# Substitutions in a nanobody against a Brachybacterium phage Holliday junction resolvase

Target, phage Holliday junction resolvase from Brachybacterium: MQELVIRLGKPEWYSLNDRIHHYKRARIAKAVRGKAAMLARAHLAPVTGPCTVTAHIAYPRNGRADPHNAAVVKHILDGLTDAGIWADDDSTHIPAVAYRRDPATGTTGLWQVRLTITPTT

Starting nanobody, numbered sequentially: QVQLVETGGGLVQAGGSLRLSCVASGGTSSIHNIGWFRQAPGKERDFVAGINGRDGGTYYQDSVKGRFTISRDNAKNTVYLQMNSLKPEDTAVYYCKAVFAPDSNSFSGSSVWGRGTLVTVSS

Computed backbone of the complex, before any changes:
């Protein structure tokens, strides 16, 4: 089991419920994907075979936000793909992603995504 | 078993330069990535710079871009970190880390850390 922790500020975050301009969404997607690729290359070893990814979302404050609306997780997973984490020759997709909630970061404007990568039994 | 040893740390004035070396021994095939991390007192260990083992591409944390350069000498099994224009906030223990591709019997690759080398930047 491997783990990657990514800290995101306000310019790097949006929810599926947000009505944001497509230019802003594209800018966030590019920034998050690039950051995730860099961190994945540094921190993760490549994996082979079927895997499960769990995204643990820490919001700035405790509340009732639904972690399934953490839209940036897709961009993080694209970054892991760019980093070559999925070592299978024919694998081009991410396994099913489970969403969970971590305790709040306690810092205004700071989100955290903690990914865990485990083999699927 | 791969071992990593860092050297080149020391005390330097702000604006100065240092070159860190990370020497790998004990079989270094299948390196996926190798890079440098640093840990300041009371802080988490943070990524600094890395080299992709397949294509040689380099990657830098934003705070060091333009000041630090990572490079590799395959003949000496050594990775370097050239640190220029050093600032007091660069003061940390610097660690080398190697990440390996999985073998045919493993779900995931492995990684190893060096013991670290202290860099102190005085104002």
């Amino acid at each position: 089991m491997q783990e990657l922790v990514i800290r995101l500020g306000k310019p790097e975050w949006y929810s599926l419920n947000d009505r944001i301009h497509h230019y802003k969404r594209a800018r966030i997607a590019k920034a998050v994907r690039g950051k995730a690729a860099m961190l994945a290359r540094a921190h993760l070893a490549p994996v082979t075979g079927p895997c499960t990814v769990t995204a643990h979302i820490a919001y700035p404050r405790n509340g009732r936000a639904d972690p399934h609306n953490a839209a940036v997780v897709k961009h993080i997973l694209d970054g892991l793909t760019d980093a070559g984490i999925w070592a299978d020759d024919d694998s081009t997709h991410i396994p099913a992603v489970a969403y969970r909630r971590d305790p709040a970061t306690g810092t205004t404007g700071l989100w955290q995504v903690r990914l865990t990568i485990t083999p699927t039994t | 078993q791969v071992q990593l040893v860092e050297t080149g740390g020391g005390l330097v004035q702000a604006g100065g330069s240092l070159r860190l070396s990370c020497v790998a021994s004990g079989g270094t095939s299948s390196i996926h990535n190798i890079g440098w991390f640093r840990q300041a007192p009371g802080k988490e260990r943070d990524f600094v710079a890395g080299i992709n083992g397949r294509d040689g591409g380099t990657y830098y944390q934003d705070s060091v871009k333009g000041r630090f350069t990572i490079s590799r000498d395959n003949a000496k099994n050594t990775v370097y970190l050239q640190m220029n224009s050093l600032k007091p906030e660069d003061t940390a223990v610097y660690y080398c880390k190697a990440v390996f591709a999985p073998d045919s019997n493993s779900f995931s690759g492995s990684s190893v850390w060096g013991r670290g080398t202290l860099v102190t930047v005085s104002s």

None of these binders was made or assayed; all structures and binding effects are predictions.

## 1. A101W

A101W probably gave a much worse binder. In CDR3, A101 had only grazed target P46, and with tryptophan no reliable binding mode emerged. The bulky ring may have been hard to accommodate in this background.

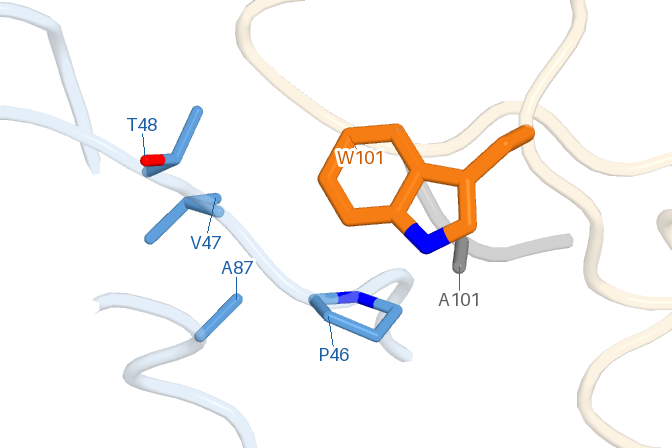
A101W overlaid on the earlier pose near target P46, V47, T48 and A87, with the old side chain gray, the new one orange and target residues blue. In every panel, a dashed line is a polar contact in that particular model; a bond that most other predictions lack is treated as absent in the text.

## 2. A101M + P102R

The A101M + P102R substitutions were predicted to reduce affinity sharply. CDR3 residue P102 had rested against target P46 and T48, and the variant could not be placed with confidence. Losing the rigid proline may have loosened the loop, but its effect was not separated from that of A101M.

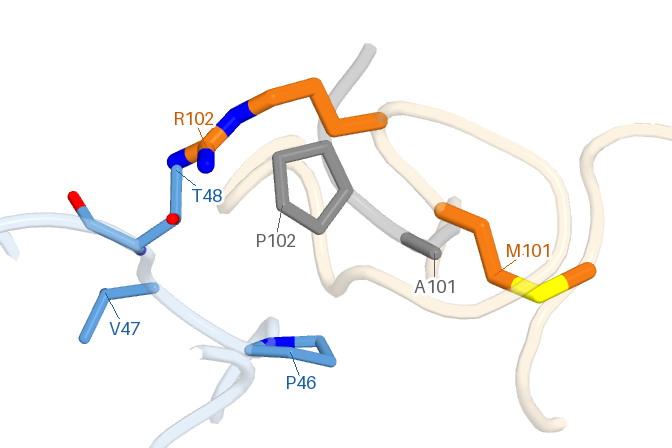
A101M + P102R overlaid on the earlier pose near target P46, V47 and T48.

## 3. N52Y + F107G

For the N52Y + F107G variant, predicted affinity declined steeply. N52 in CDR2 had scarcely reached target R41, whereas F107 in CDR3 had packed against target V47, T48, C51, T118 and P119. The variant's pose was uncertain. Removing the ring was a plausible cause, although N52Y may have contributed.

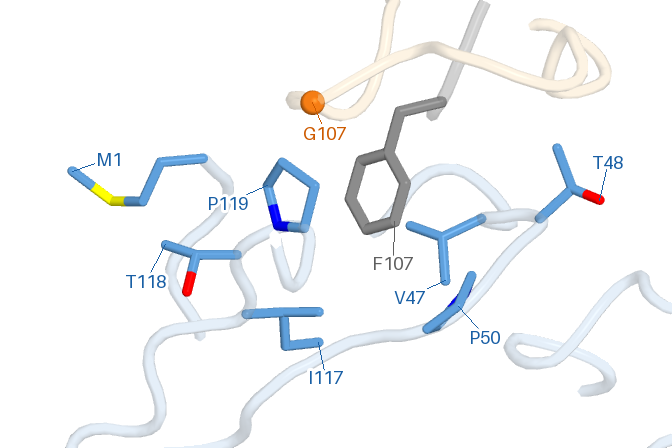
F107G overlaid on the earlier pose near target V47, T48, T118 and P119.

## 4. V99M + F107H

Against the target, V99M + F107H made for a far worse predicted binder. A flexible chain replaced V99, a CDR3 contact with target A45, and a smaller, more polar ring replaced F107. No dependable pose resulted, and either change could have been responsible.

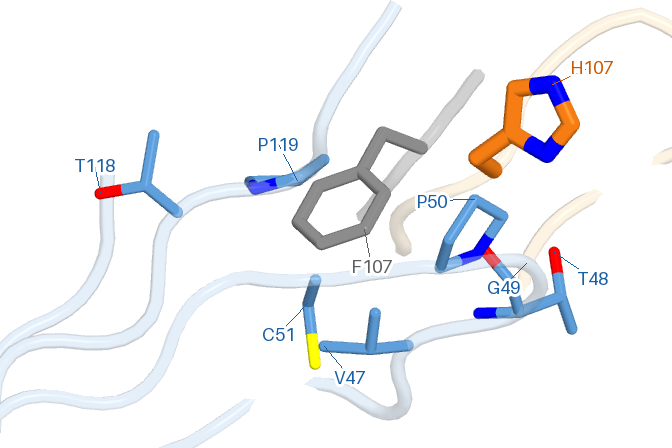
F107H with target V47, T48, C51 and P119.

## 5. F107Y

Between F107Y and the baseline, the predicted binding advantage went to the baseline. Tyrosine kept the main-chain hydrogen bond to target T48 and added bonds to T48 and the P50 backbone. It also reached target G49, but no longer packed on T48, C51 or T118. The polar gains apparently did not repay the lost packing.

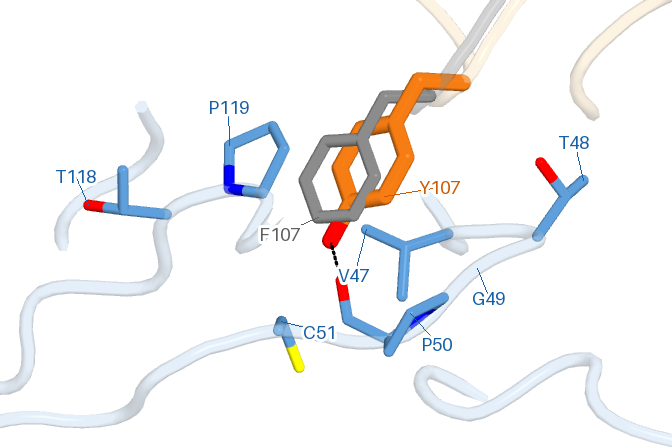
F107Y with target V47, T48, G49, P50 and P119.

## 6. S108V

S108V probably produced a much weaker binder. S108 had only brushed target Q2, P46 and V47, so its contacts did not explain why the pose became unreliable. A branched side chain may have disturbed neighboring CDR3 residues F107 and G109, which bonded to the target backbone.

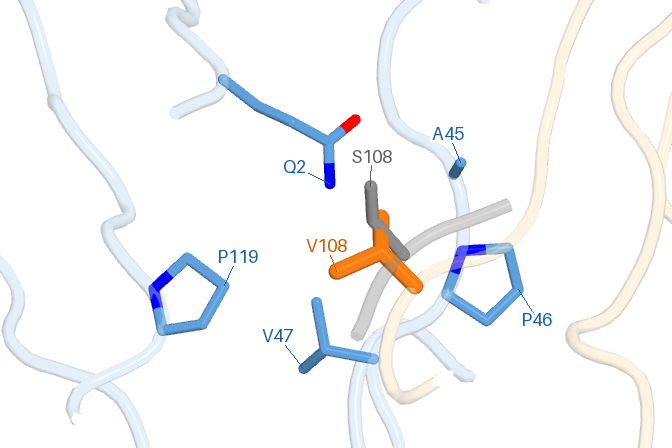
S108V with target Q2, P46 and V47.

## 7. Y59T

The Y59T substitution greatly reduced predicted affinity and left no convincing pose. In CDR2, Y59 had both packed against and hydrogen-bonded to R41 on a target helix. Threonine retained a hydroxyl but presumably lacked the reach and flat surface to engage the arginine.

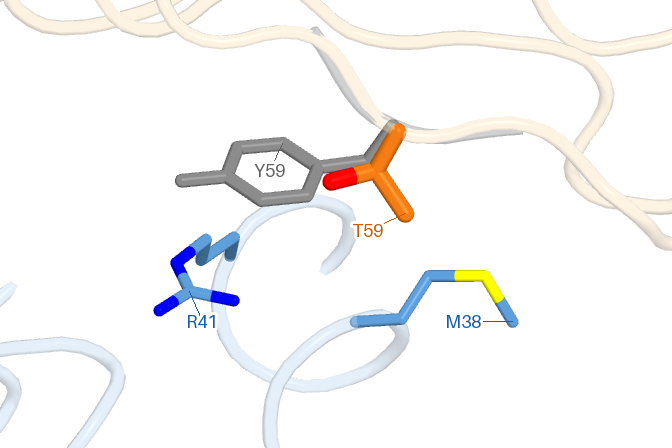
Y59T overlaid on the earlier pose near target M38 and R41.

## 8. F107M

For the F107M variant, modelled affinity declined. Methionine remained hydrogen-bonded to target T48 and packed on G49 and P119, but gave up packing with V47, T48, C51 and T118. A flexible, nonpolar chain seemed to cover this patch less well than the phenyl ring.

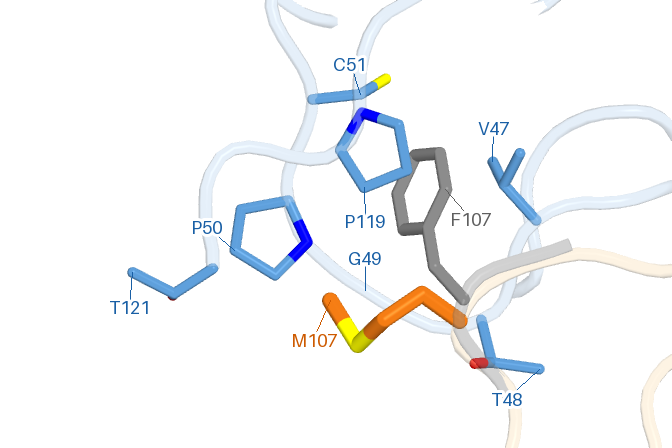
F107M with target V47, T48, G49 and P119.

## 9. H32R

H32R made for a far poorer predicted binder. H32 in CDR1 had lain against target P46, and the arginine variant had no well-defined pose. A long, charged chain was perhaps a poor replacement for a ring beside proline.

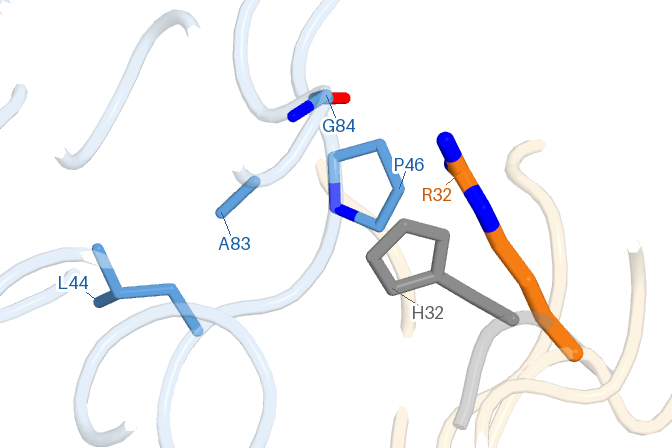
H32R overlaid on the earlier pose near target L44, P46, A83 and G84.

## 10. H32Y + A101W

H32Y + A101W held the predicted binding advantage over the baseline. Y32 kept the packing on target P46 and added a hydrogen bond to the target A83 backbone, while W101 packed on P46 where alanine had made only glancing contact. Aromatic faces generally pair well with proline. Because A101W alone had failed, the gain appeared to depend on Y32, either by itself or with the tryptophan. Both substitutions entered the baseline.

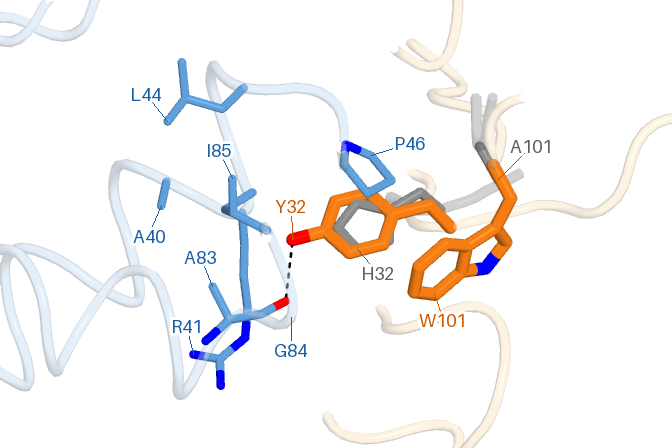
H32Y + A101W with target R41, P46, A83 and I85.

## 11. V99L

V99L was probably a much worse binder than the new baseline. Valine had packed on target A45, and leucine yielded no trustworthy pose. Both are hydrophobic, which suggested that shape mattered: leucine branches one carbon farther from the backbone.

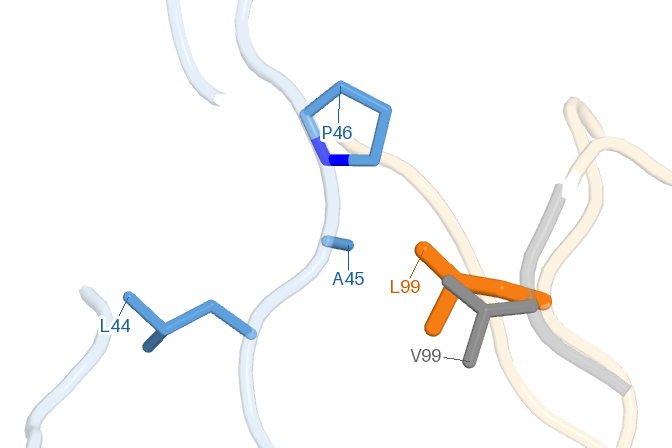
V99L overlaid on the earlier pose near target L44, A45 and P46.

## 12. F107R

The F107R substitution was predicted to enhance affinity and was carried forward. Arginine gave up packing on target V47, C51 and T118, but kept the main-chain bond to T48 and packed on G49 and P119. Its side chain also hydrogen-bonded to the backbone of target T48, P50 and T120. The guanidinium group can engage several carbonyls at once, which may have offset the lost packing as tyrosine and methionine had not.

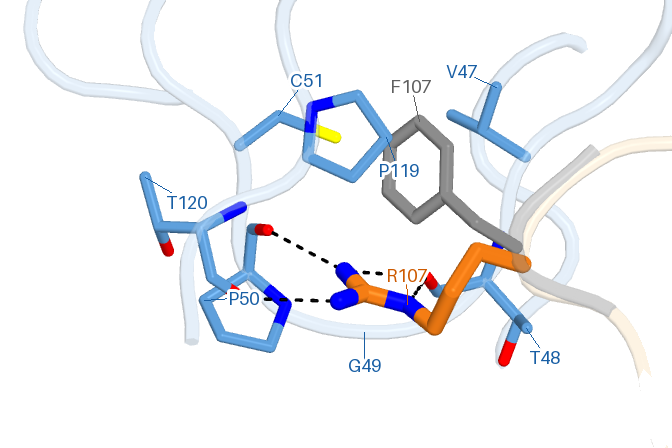
F107R with target T48, G49, P50, P119 and T120.

## 13. R107Y

For the R107Y variant, predicted affinity fell sharply, and the pose became uncertain. Tyrosine had already trailed phenylalanine in design 5. Its hydroxyl presumably could not reproduce arginine's network with the target T48, P50 and T120 backbone.

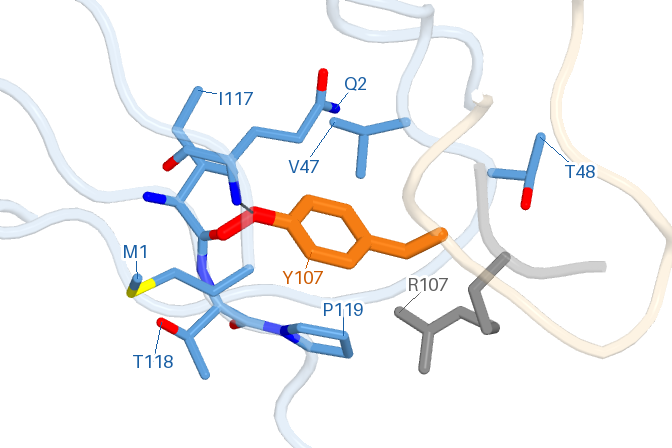
R107Y with target V47, T48, T118 and P119.

## 14. R107G

Against the target, R107G made for a much worse modelled binder, with no reliable placement. Glycine could supply neither arginine's side-chain hydrogen bonds nor its packing on target G49 and P119. The main chain at this position appeared insufficient on its own.

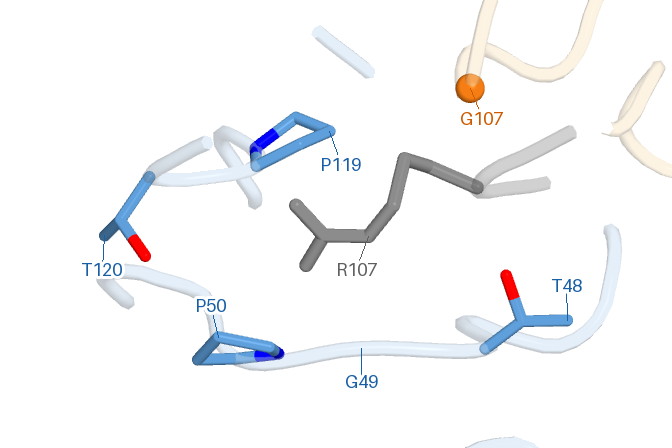
R107G with target T48, G49, P50, P119 and T120.

## 15. P102T

In predicted binding, the baseline had the advantage over P102T. Proline had packed on target P46, V47, T48 and A87, whereas threonine made no lasting contact and the pose shifted. Y32 lost its contacts with target R41 and A83, and W101 left target A87. New packing of binder Y32, F37 and E44 on target A45, H43 and R7, respectively, did not compensate. Proline may thus have braced CDR3 as well as touching the target.

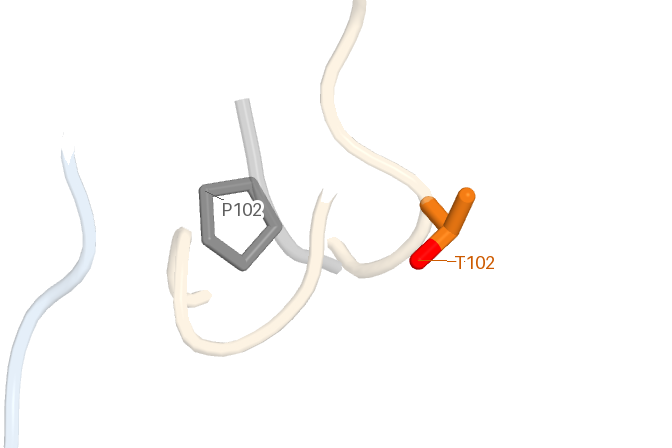
P102T with the earlier binder overlaid on the new pose, where no target residue is near enough to be drawn.

## 16. Y32L

Y32L probably gave a far weaker binder. Leucine still packed on target P46 but lost tyrosine's packing on R41 and its hydrogen bond to the A83 backbone. Hydrophobic contact with the proline alone seemed inadequate.

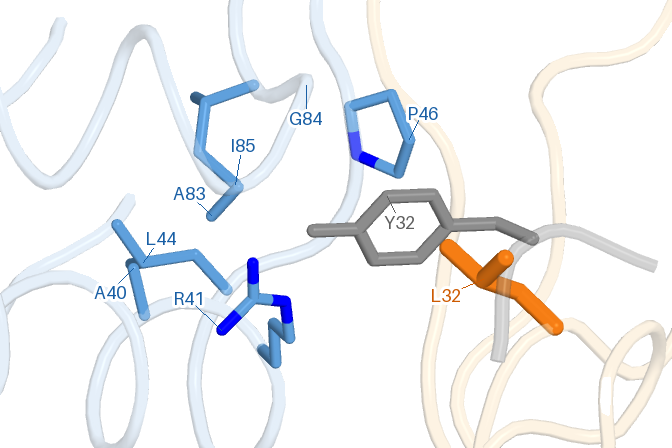
Y32L with target R41, P46 and A83.

## 17. Y32M + Y59W

The Y32M + Y59W substitutions strongly reduced predicted affinity. M32 packed on target P46 and G84 but lost the R41 and A83 contacts, while W59 packed on target R41 as tyrosine had. Elsewhere, the R107 main chain gained a bond to target T48, and P102 lost contact with target V47. The resemblance to Y32L implicated position 32, although Y59W was not tested alone.

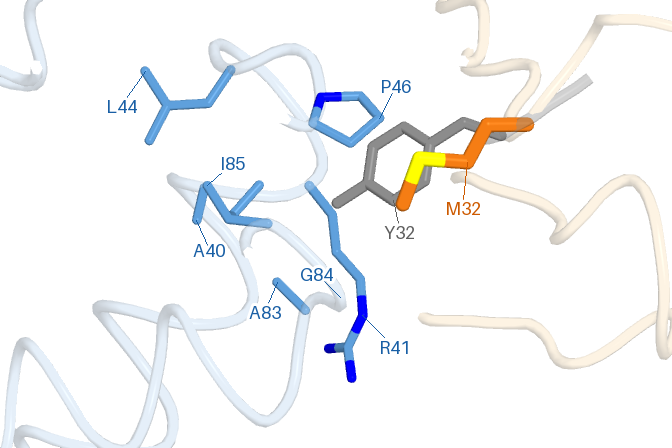
Y32M with target R41, P46, A83 and G84.

## 18. V99I

For the V99I variant, predicted affinity improved, and the substitution was retained. Isoleucine kept the packing on target A45 and extended it to L44. Binder N33 and F37 gained packing on target R41 and H43, respectively, and the R107 main chain gained a bond to target T48, although P102 lost target V47. Unlike leucine, isoleucine preserves valine's β-branch while adding a carbon, which may explain their opposite outcomes.

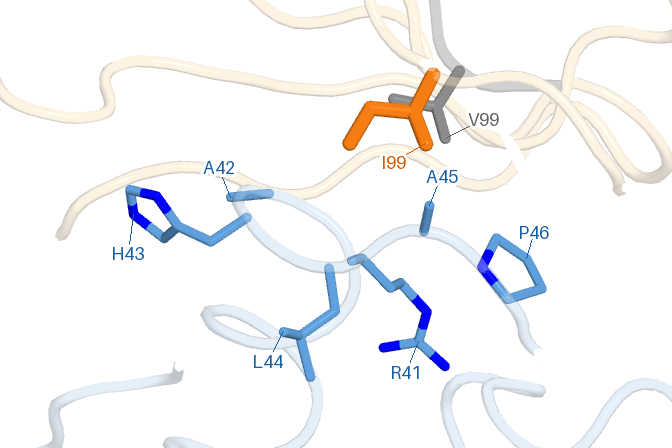
V99I with target L44, A45 and P46.

## Final design and target preferences

The best design carried H32Y + V99I + A101W + F107R. It had a confidently modelled interface and was predicted to bind far better than the starting nanobody.

Final sequence: QVQLVETGGGLVQAGGSLRLSCVASGGTSSIYNIGWFRQAPGKERDFVAGINGRDGGTYYQDSVKGRFTISRDNAKNTVYLQMNSLKPEDTAVYYCKAIFWPDSNSRSGSSVWGRGTLVTVSS

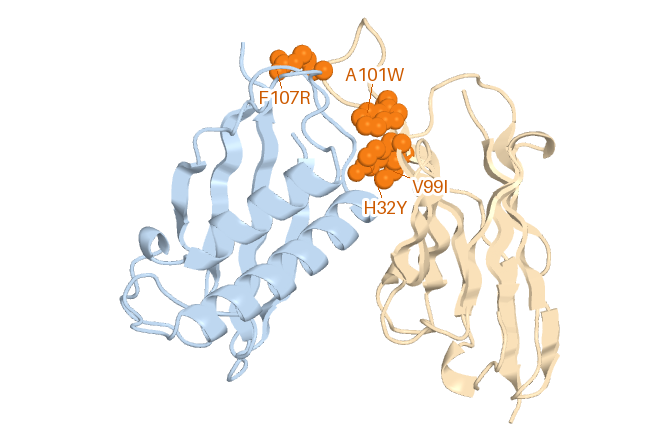
The final complex, with the target pale blue, the binder pale orange and the substituted side chains as orange spheres.

The predictions favored a binder that followed the target from the M38–H43 helical segment along the L44–P50 loop. On the helix, CDR2 residue Y59 and CDR1 residue N33 engaged target R41, while framework residues F37 and F47 covered M38, A42 and H43. Target P46 was enclosed by binder Y32, W101 and P102, with tyrosine also reaching the A83 backbone. Binder position 99 suited a β-branched hydrophobic residue, preferably isoleucine, and position 107 suited arginine, which bonded to the target T48, P50 and T120 backbone. The main chains of binder R107 and G109 paired with those of target T48 and P46.

The predictions disfavored arginine or leucine at binder position 32, threonine at 59 or 102, leucine at 99, valine at 108, and glycine, methionine or tyrosine at 107. Tryptophan at 101 was part of an improvement only when accompanied by Y32.